Stepwise changes to a nanobody designed against 3-methyl-2-oxobutanoate hydroxymethyltransferase

The target is a bacterial 3-methyl-2-oxobutanoate hydroxymethyltransferase.

Target sequence: MKLLVIIFASTIFTSTFAQNQFSEADAHKVVNIFFEGFHKGDTLLMKSVMANAIIMQTAYTDKKGRPKLNSDDPNGFLSAIANRQADQKWDERLLDYKVEIDGNLAHVWTPYEFWFNENFSHCGANSFTLAKFDDGWKIIHLIDSRRKEGCK

Starting nanobody: QVQLVESGGGLVQAGGSLRLSCAASGRTVSDYSVAWFRQAPGKEREFVAAVLISGLTKYADSVKGRFTISRDNAKNTVFLQMNSLKPEDTAVYYCAANDNLYSYRNESIYEYWGQGTQVTVSS

All structures and effects on binding here are computed rather than measured, with each outcome reflecting how a structure prediction model judges the interface.

The first step makes S54K/I109M in the nanobody. S54, in CDR2, sits against target A80 and W90 and shares a backbone hydrogen bond with target Q85, while I109, in CDR3, rests on target Y60. The modelled interaction gets much weaker, so the starting design remains the parent, the one on which new changes are made. The variant cannot be placed reliably on the target. Lysine may be too long for the serine's space, but either change could be responsible.

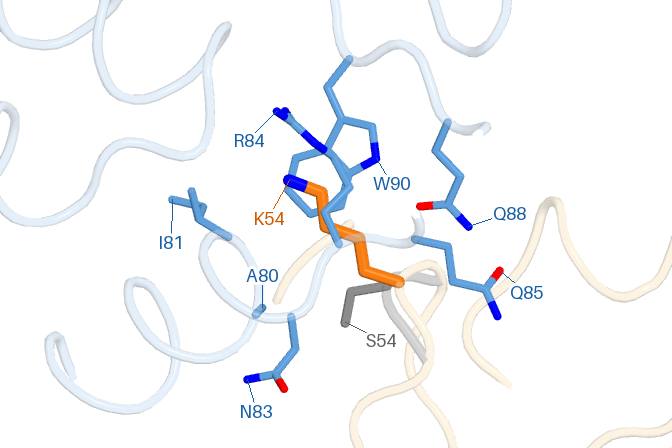
S54K is overlaid on the parent's pose, with the old side chain gray, the new one orange and target residues, including A80, Q85 and W90, blue. Throughout, dashed lines are the polar contacts of just the one model drawn; the text counts only contacts that most of the models share.

Next comes L56M/L101K. L56 in CDR2 touches target S79, and L101 in CDR3 lies among target F38, W90 and F114. This is a far poorer predicted binder, again without a dependable pose. Burying a charge among aromatic rings is usually costly, which makes L101K the likelier cause.

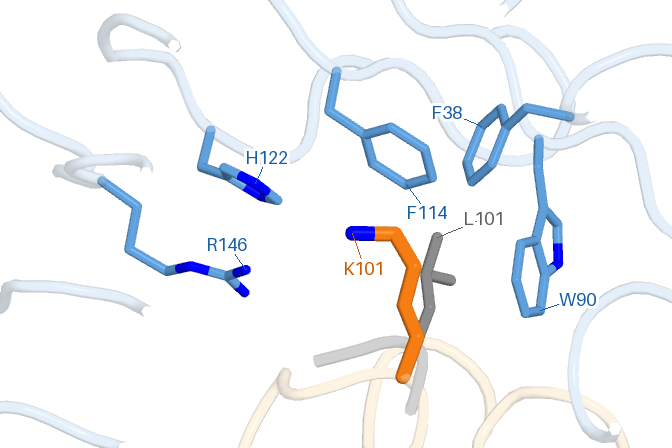
L101K is shown with target F38, W90 and F114.

The third step is I53V/N100W. I53 in CDR2 leans on target F116 and hydrogen bonds through its backbone to target Q88, whereas N100 in CDR3 only grazes target R146. The pair comes out far ahead in the prediction and becomes the parent. V53 keeps the isoleucine's contacts, and W100 spreads across target T58, Y60, N70 and R146. Elsewhere, binder N106 gains a hydrogen bond to target N70, and framework R71 loses its bond to target Q85. A broad indole covering strand surface that asparagine left open is the natural explanation, although the valine's share is not isolated.

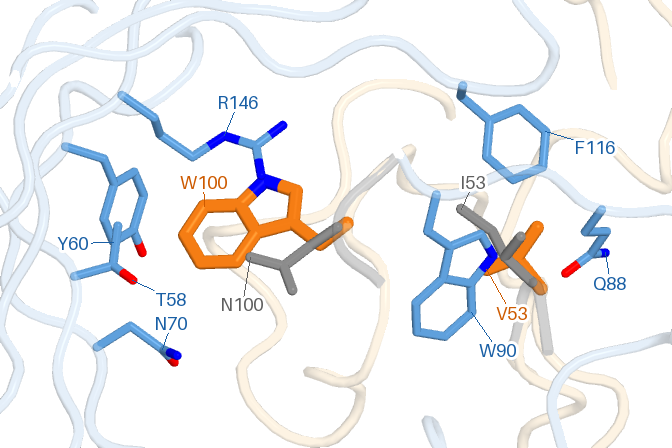
I53V/N100W is shown with target T58, Y60, N70, Q88, F116 and R146.

Y102S/E111Y then alters CDR3, where Y102 lies against target D72 and F77 and E111 forms a salt bridge with target K148. Predicted binding is about the same, and the parent stays. S102 still touches F77, while Y111 gives up the salt bridge, meets target D62 and K63, and hydrogen bonds with target T61 and K63. Either the lost contacts matter little or the new ones make up for them.

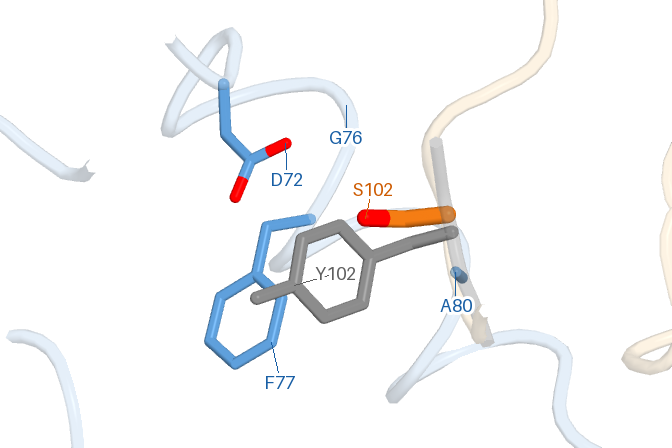
Y102S is shown with target D72, G76, F77 and A80.

In L56I/S103I, the original leucine contacts target S79, A80 and N83 on a helix, and the CDR3 serine hydrogen bonds to target N70 and D72. The changes are expected to reduce affinity and are dropped. I56 loses A80. I103 stays against N70 and D72 without the serine's bonds, and binder W100 slips off N70, although binder Y102 gains a bond to D72. Putting a hydrocarbon beside these polar groups plausibly accounts for the loss.

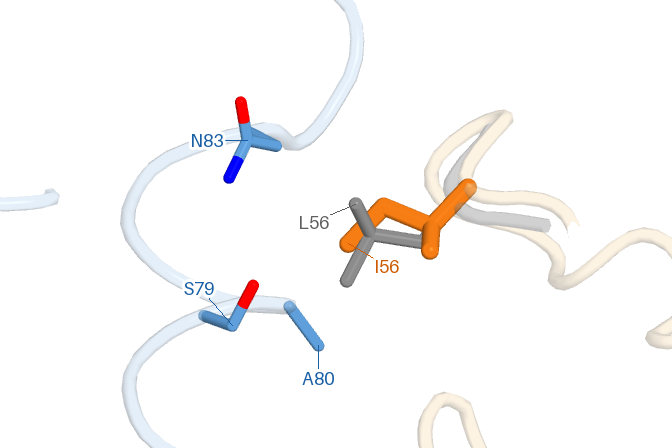
L56I is shown with target S79, A80 and N83.

V53S/E111Q replaces the valine on target F116 and the glutamate paired with target K148. The variant falls far behind in the prediction. S53 adds a hydrogen bond to target Q88 but leaves F116, and Q111, with no salt bridge, merely brushes target K63. Since an earlier variant gave up that bridge without net cost, lost cover on F116 is the stronger suspect, though glutamine also lacks the replacement contacts that Y111 made.

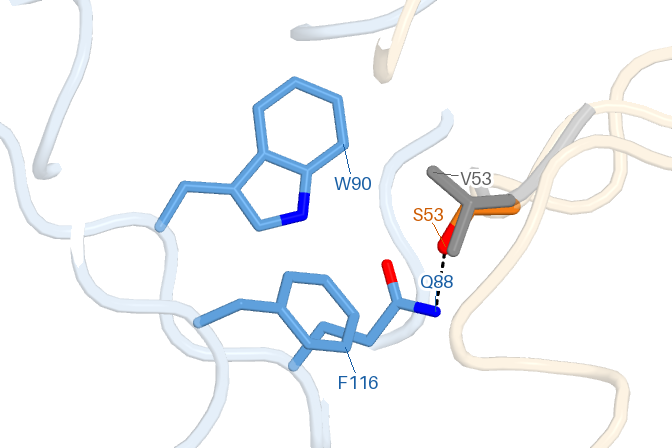
V53S is shown with target Q88, W90 and F116.

The seventh step is S54L/W100F. In this parent S54 is tucked against target A80, R84 and W90, and W100 covers target T58, Y60, N70 and R146. The modelled interaction becomes much weaker. L54 keeps the serine's neighbours, while F100 no longer reaches N70, which binder I109 now touches. Such modest differences hardly explain so large a drop; crowding by the leucine and the smaller ring are both possible causes.

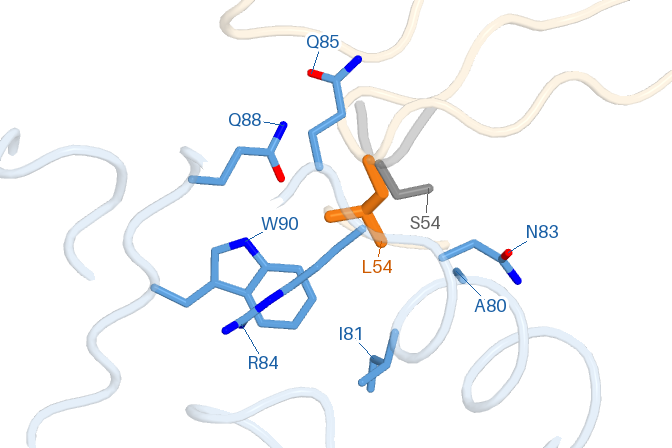
S54L is shown with target A80, R84, Q85 and W90.

With Y102W/N106S, the residues replaced are the tyrosine against target D72 and F77 and a CDR3 asparagine that hydrogen bonds to target Y60 and N70. The prediction is essentially level, so neither change is kept. W102 extends to target F38 and W90 and hydrogen bonds to D72, whereas the shorter S106 scarcely reaches its old partners. A gain at one position may be cancelling a loss at the other.

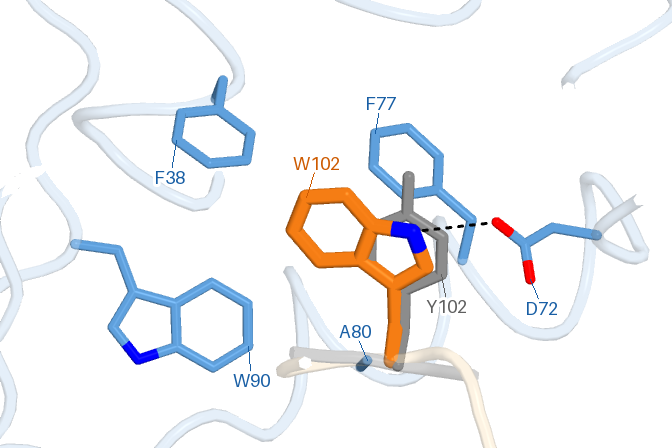
Y102W is shown with target F38, D72, F77 and W90.

S54A/S108D follows. S54 sits by target A80, R84 and W90, and S108 in CDR3 makes only glancing contact with target Y60, D62 and K68. Expected affinity hardly moves, and the parent is retained. A54 loses R84 but keeps A80, W90 and the backbone bond with target Q85, suggesting that small size matters more here than the hydroxyl. D108 forms salt bridges with target R66 and K68, but their benefit may be offset by repulsion from nearby D62.

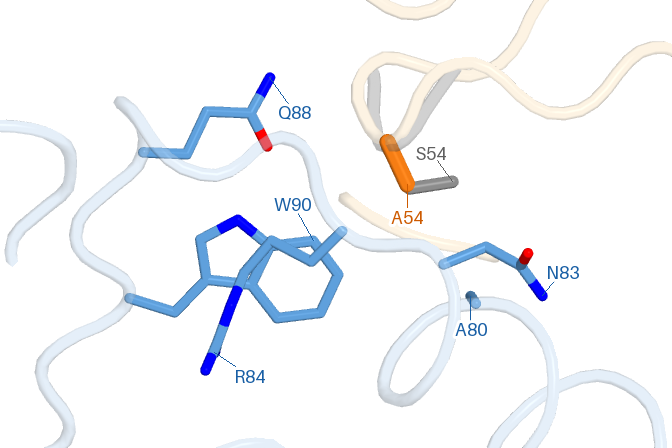
S54A is shown with target A80, R84 and W90.

L101F/Y102F changes adjacent CDR3 residues, the leucine among target F38, W90 and F114 and the tyrosine on target D72 and F77. The result is a comparable predicted binder and is not adopted. F101 meets target W90, F114 and F116, while F102 leaves D72 and contacts target F38, F77, A80, I81 and W90. This hydrophobic patch seems to accept other nonpolar shapes without rewarding the extra contact.

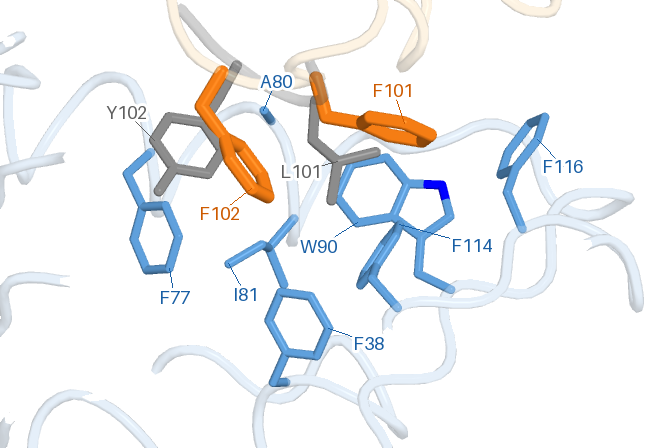
L101F/Y102F is shown with target F38, F77, W90, F114 and F116.

The eleventh step, K58Y/N98T, changes a CDR2 residue and a CDR3 residue, neither of which touches the target consistently. It is expected to enhance affinity, and both changes join I53V/N100W in the parent. Y58 just brushes target G76, T98 still has no stable partner on the target, and binder S108 settles against target Y60. The direct contacts explain little. The changes may support the loops in their bound shape, but that is conjecture.

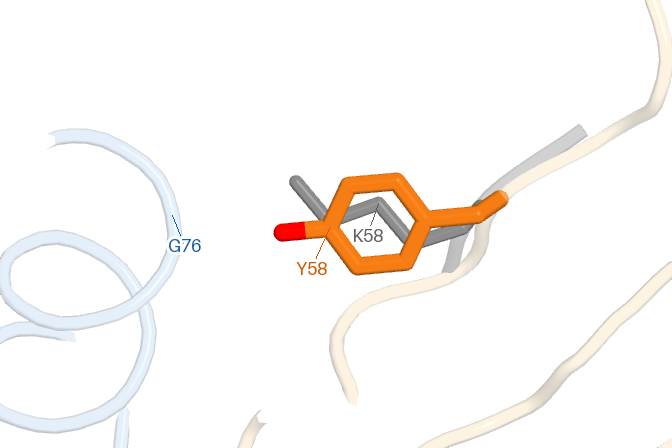
K58Y is shown with target G76.

V53A/S54N is made on this new parent. V53 lies on target F116, and S54 fits against target A80, R84 and W90 with a backbone bond to target Q85. The variant is a much poorer predicted binder. A53 keeps its backbone bond to target Q88 but loses F116. N54 trades the serine's contacts for a hydrogen bond to the A80 backbone, and binder L56 comes away from target S79 and A80. Shrinking position 53 and enlarging position 54 probably unseats CDR2, though their effects cannot be separated.

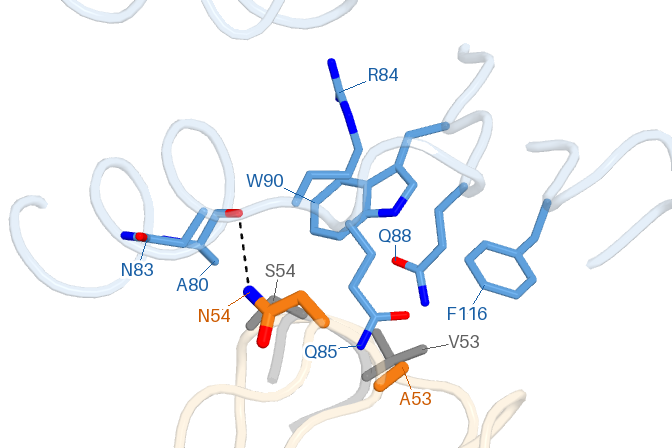
V53A/S54N is shown with target A80, R84, Q85, Q88, W90 and F116.

Then comes D31E/Y58L, replacing the CDR1 aspartate that rests on target F116 and the tyrosine that skims target G76. It comes out behind in the prediction. Neither new residue holds a contact with the target, and binder S54 loses touch with target R84. The cost could come from uncovering F116 or from removing whatever support the tyrosine gives CDR2.

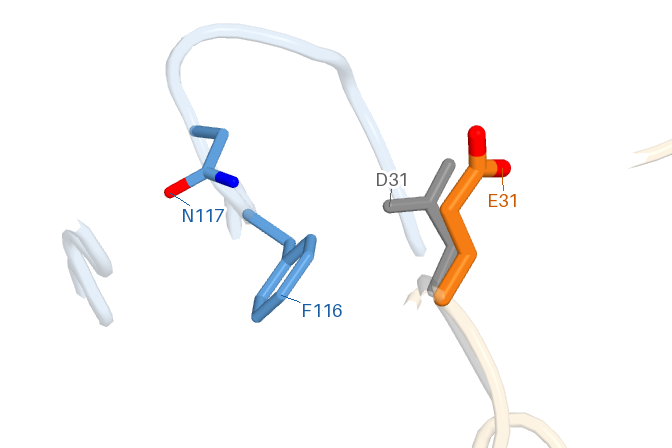
D31E is shown with target F116 and N117.

L56I/Y102W brings together two changes seen in different pairs. L56 lies along target S79, A80 and N83, and Y102 against target D72 and F77. The modelled interaction is about as strong as before, and the parent stands. I56 keeps the leucine's contacts, while W102 again adds target F38 and W90 and a hydrogen bond to D72, without net benefit. Tolerance of I56 here points to S103I as the likelier problem in the fifth step.

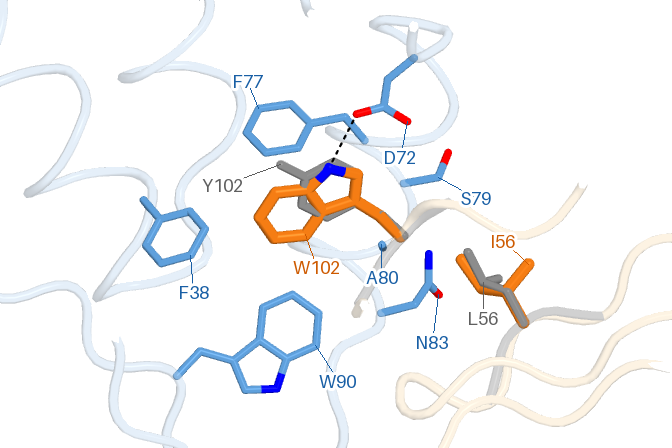
L56I/Y102W is shown with target F38, D72, F77, S79, A80, N83 and W90.

S54W/D99W replaces the serine beside target A80, R84 and W90 and the CDR3 aspartate that forms salt bridges with target R146 and K148. Predicted affinity drops sharply, and no trustworthy arrangement of the complex emerges. Tryptophan probably overfills the space at 54, while at 99 it removes the charge that complements a basic patch. Either could be enough.

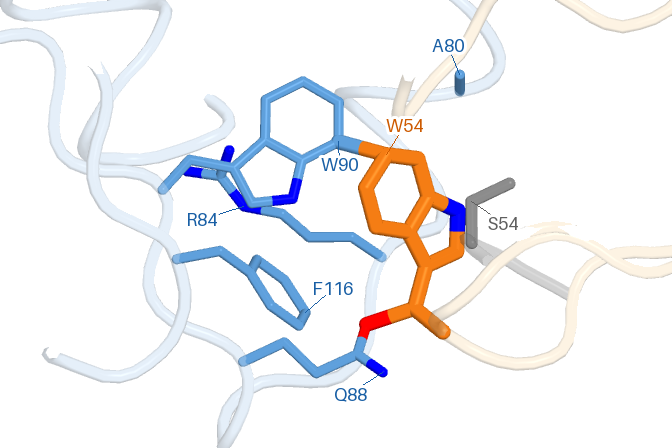
S54W is shown with target A80, R84, Q88 and W90.

In L101I/I109Y, the parent's leucine contacts target W90, F114 and F116, and its isoleucine contacts target Y60. The pair lands far behind in the prediction. I101 exchanges F116 for target F38, and Y109 keeps Y60 while adding a hydrogen bond to target N70. Binder N106 loses its bond to Y60, though binder S108 gains one there and binder Y102 bonds to target D72. These contacts do not account for the drop. Branching close to the backbone at 101, or extra bulk at 109, might strain CDR3.

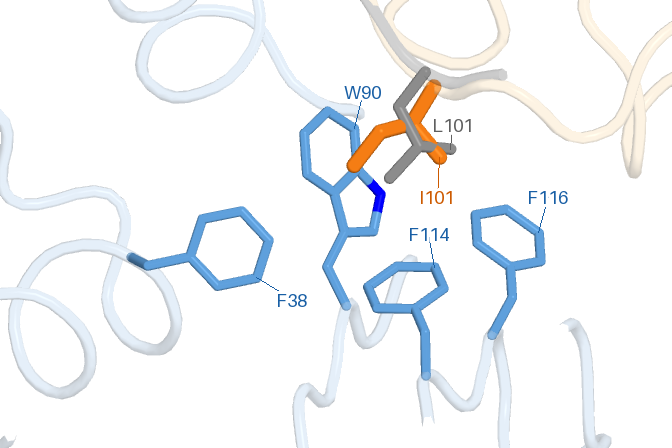
L101I is shown with target F38, W90, F114 and F116.

D31E/L101M changes the aspartate on target F116 and the leucine against target W90, F114 and F116. The prediction shows no real difference, and the parent is kept. E31 makes only faint contact with F116, while the flexible M101 preserves the leucine's contacts. Because D31E is tolerated here, Y58L becomes the more probable cause of the loss in the thirteenth step.

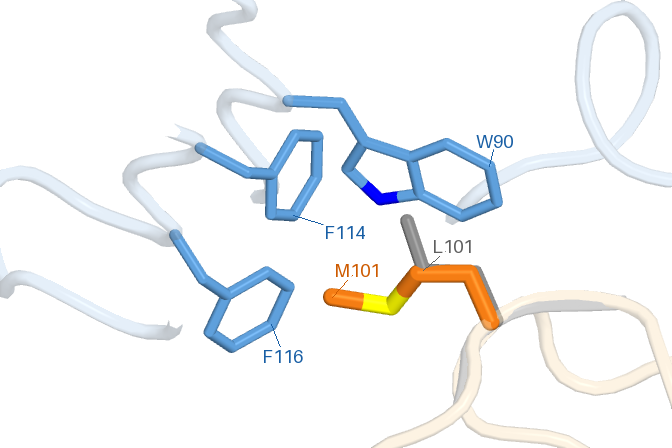
L101M is shown with target W90, F114 and F116.

The best design overall carries I53V/K58Y/N98T/N100W. It is a far better predicted binder than the starting nanobody, and its interface is modelled with confidence.

Final nanobody: QVQLVESGGGLVQAGGSLRLSCAASGRTVSDYSVAWFRQAPGKEREFVAAVLVSGLTYYADSVKGRFTISRDNAKNTVFLQMNSLKPEDTAVYYCAATDWLYSYRNESIYEYWGQGTQVTVSS

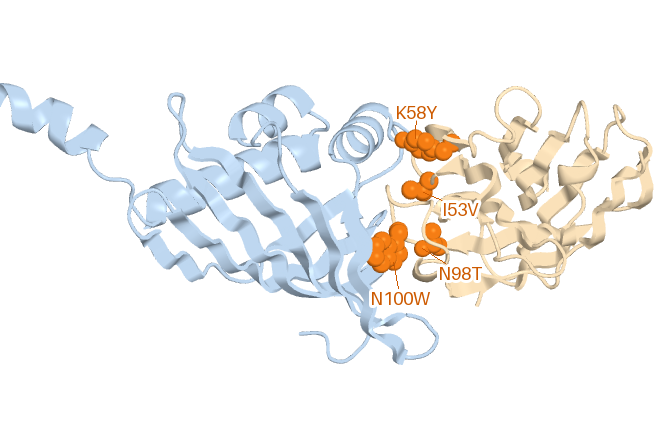
The whole final complex is shown with the target pale blue, the binder pale orange and the side chains that differ from the start as orange spheres.

Against this target, the predictions favor a CDR3 that combines broad nonpolar cover with well-placed polar groups, though all changes came in pairs and single-position preferences are inferred. Tryptophan suits binder position 100, over target T58, Y60, N70 and R146. Position 101 takes leucine, methionine or phenylalanine against the aromatic patch around target W90, and position 102 is permissive. Around this core, the favored design keeps D99 paired with target R146 and K148, S103 bonded to target N70 and D72, and N106 and I109 on target Y60.

In CDR2, the predictions favor valine or isoleucine at 53 to cover target F116, serine or alanine at 54, and leucine or isoleucine at 56 along the target helix. They also favor binder Y58 together with T98, despite little direct contact. They argue against anything larger than serine at 54, a shortened side chain at 53, lysine or isoleucine at 101, and hydrophobic replacements for binder D99 or S103. Added contacts alone are a poor guide, since several variants gain them with no predicted benefit.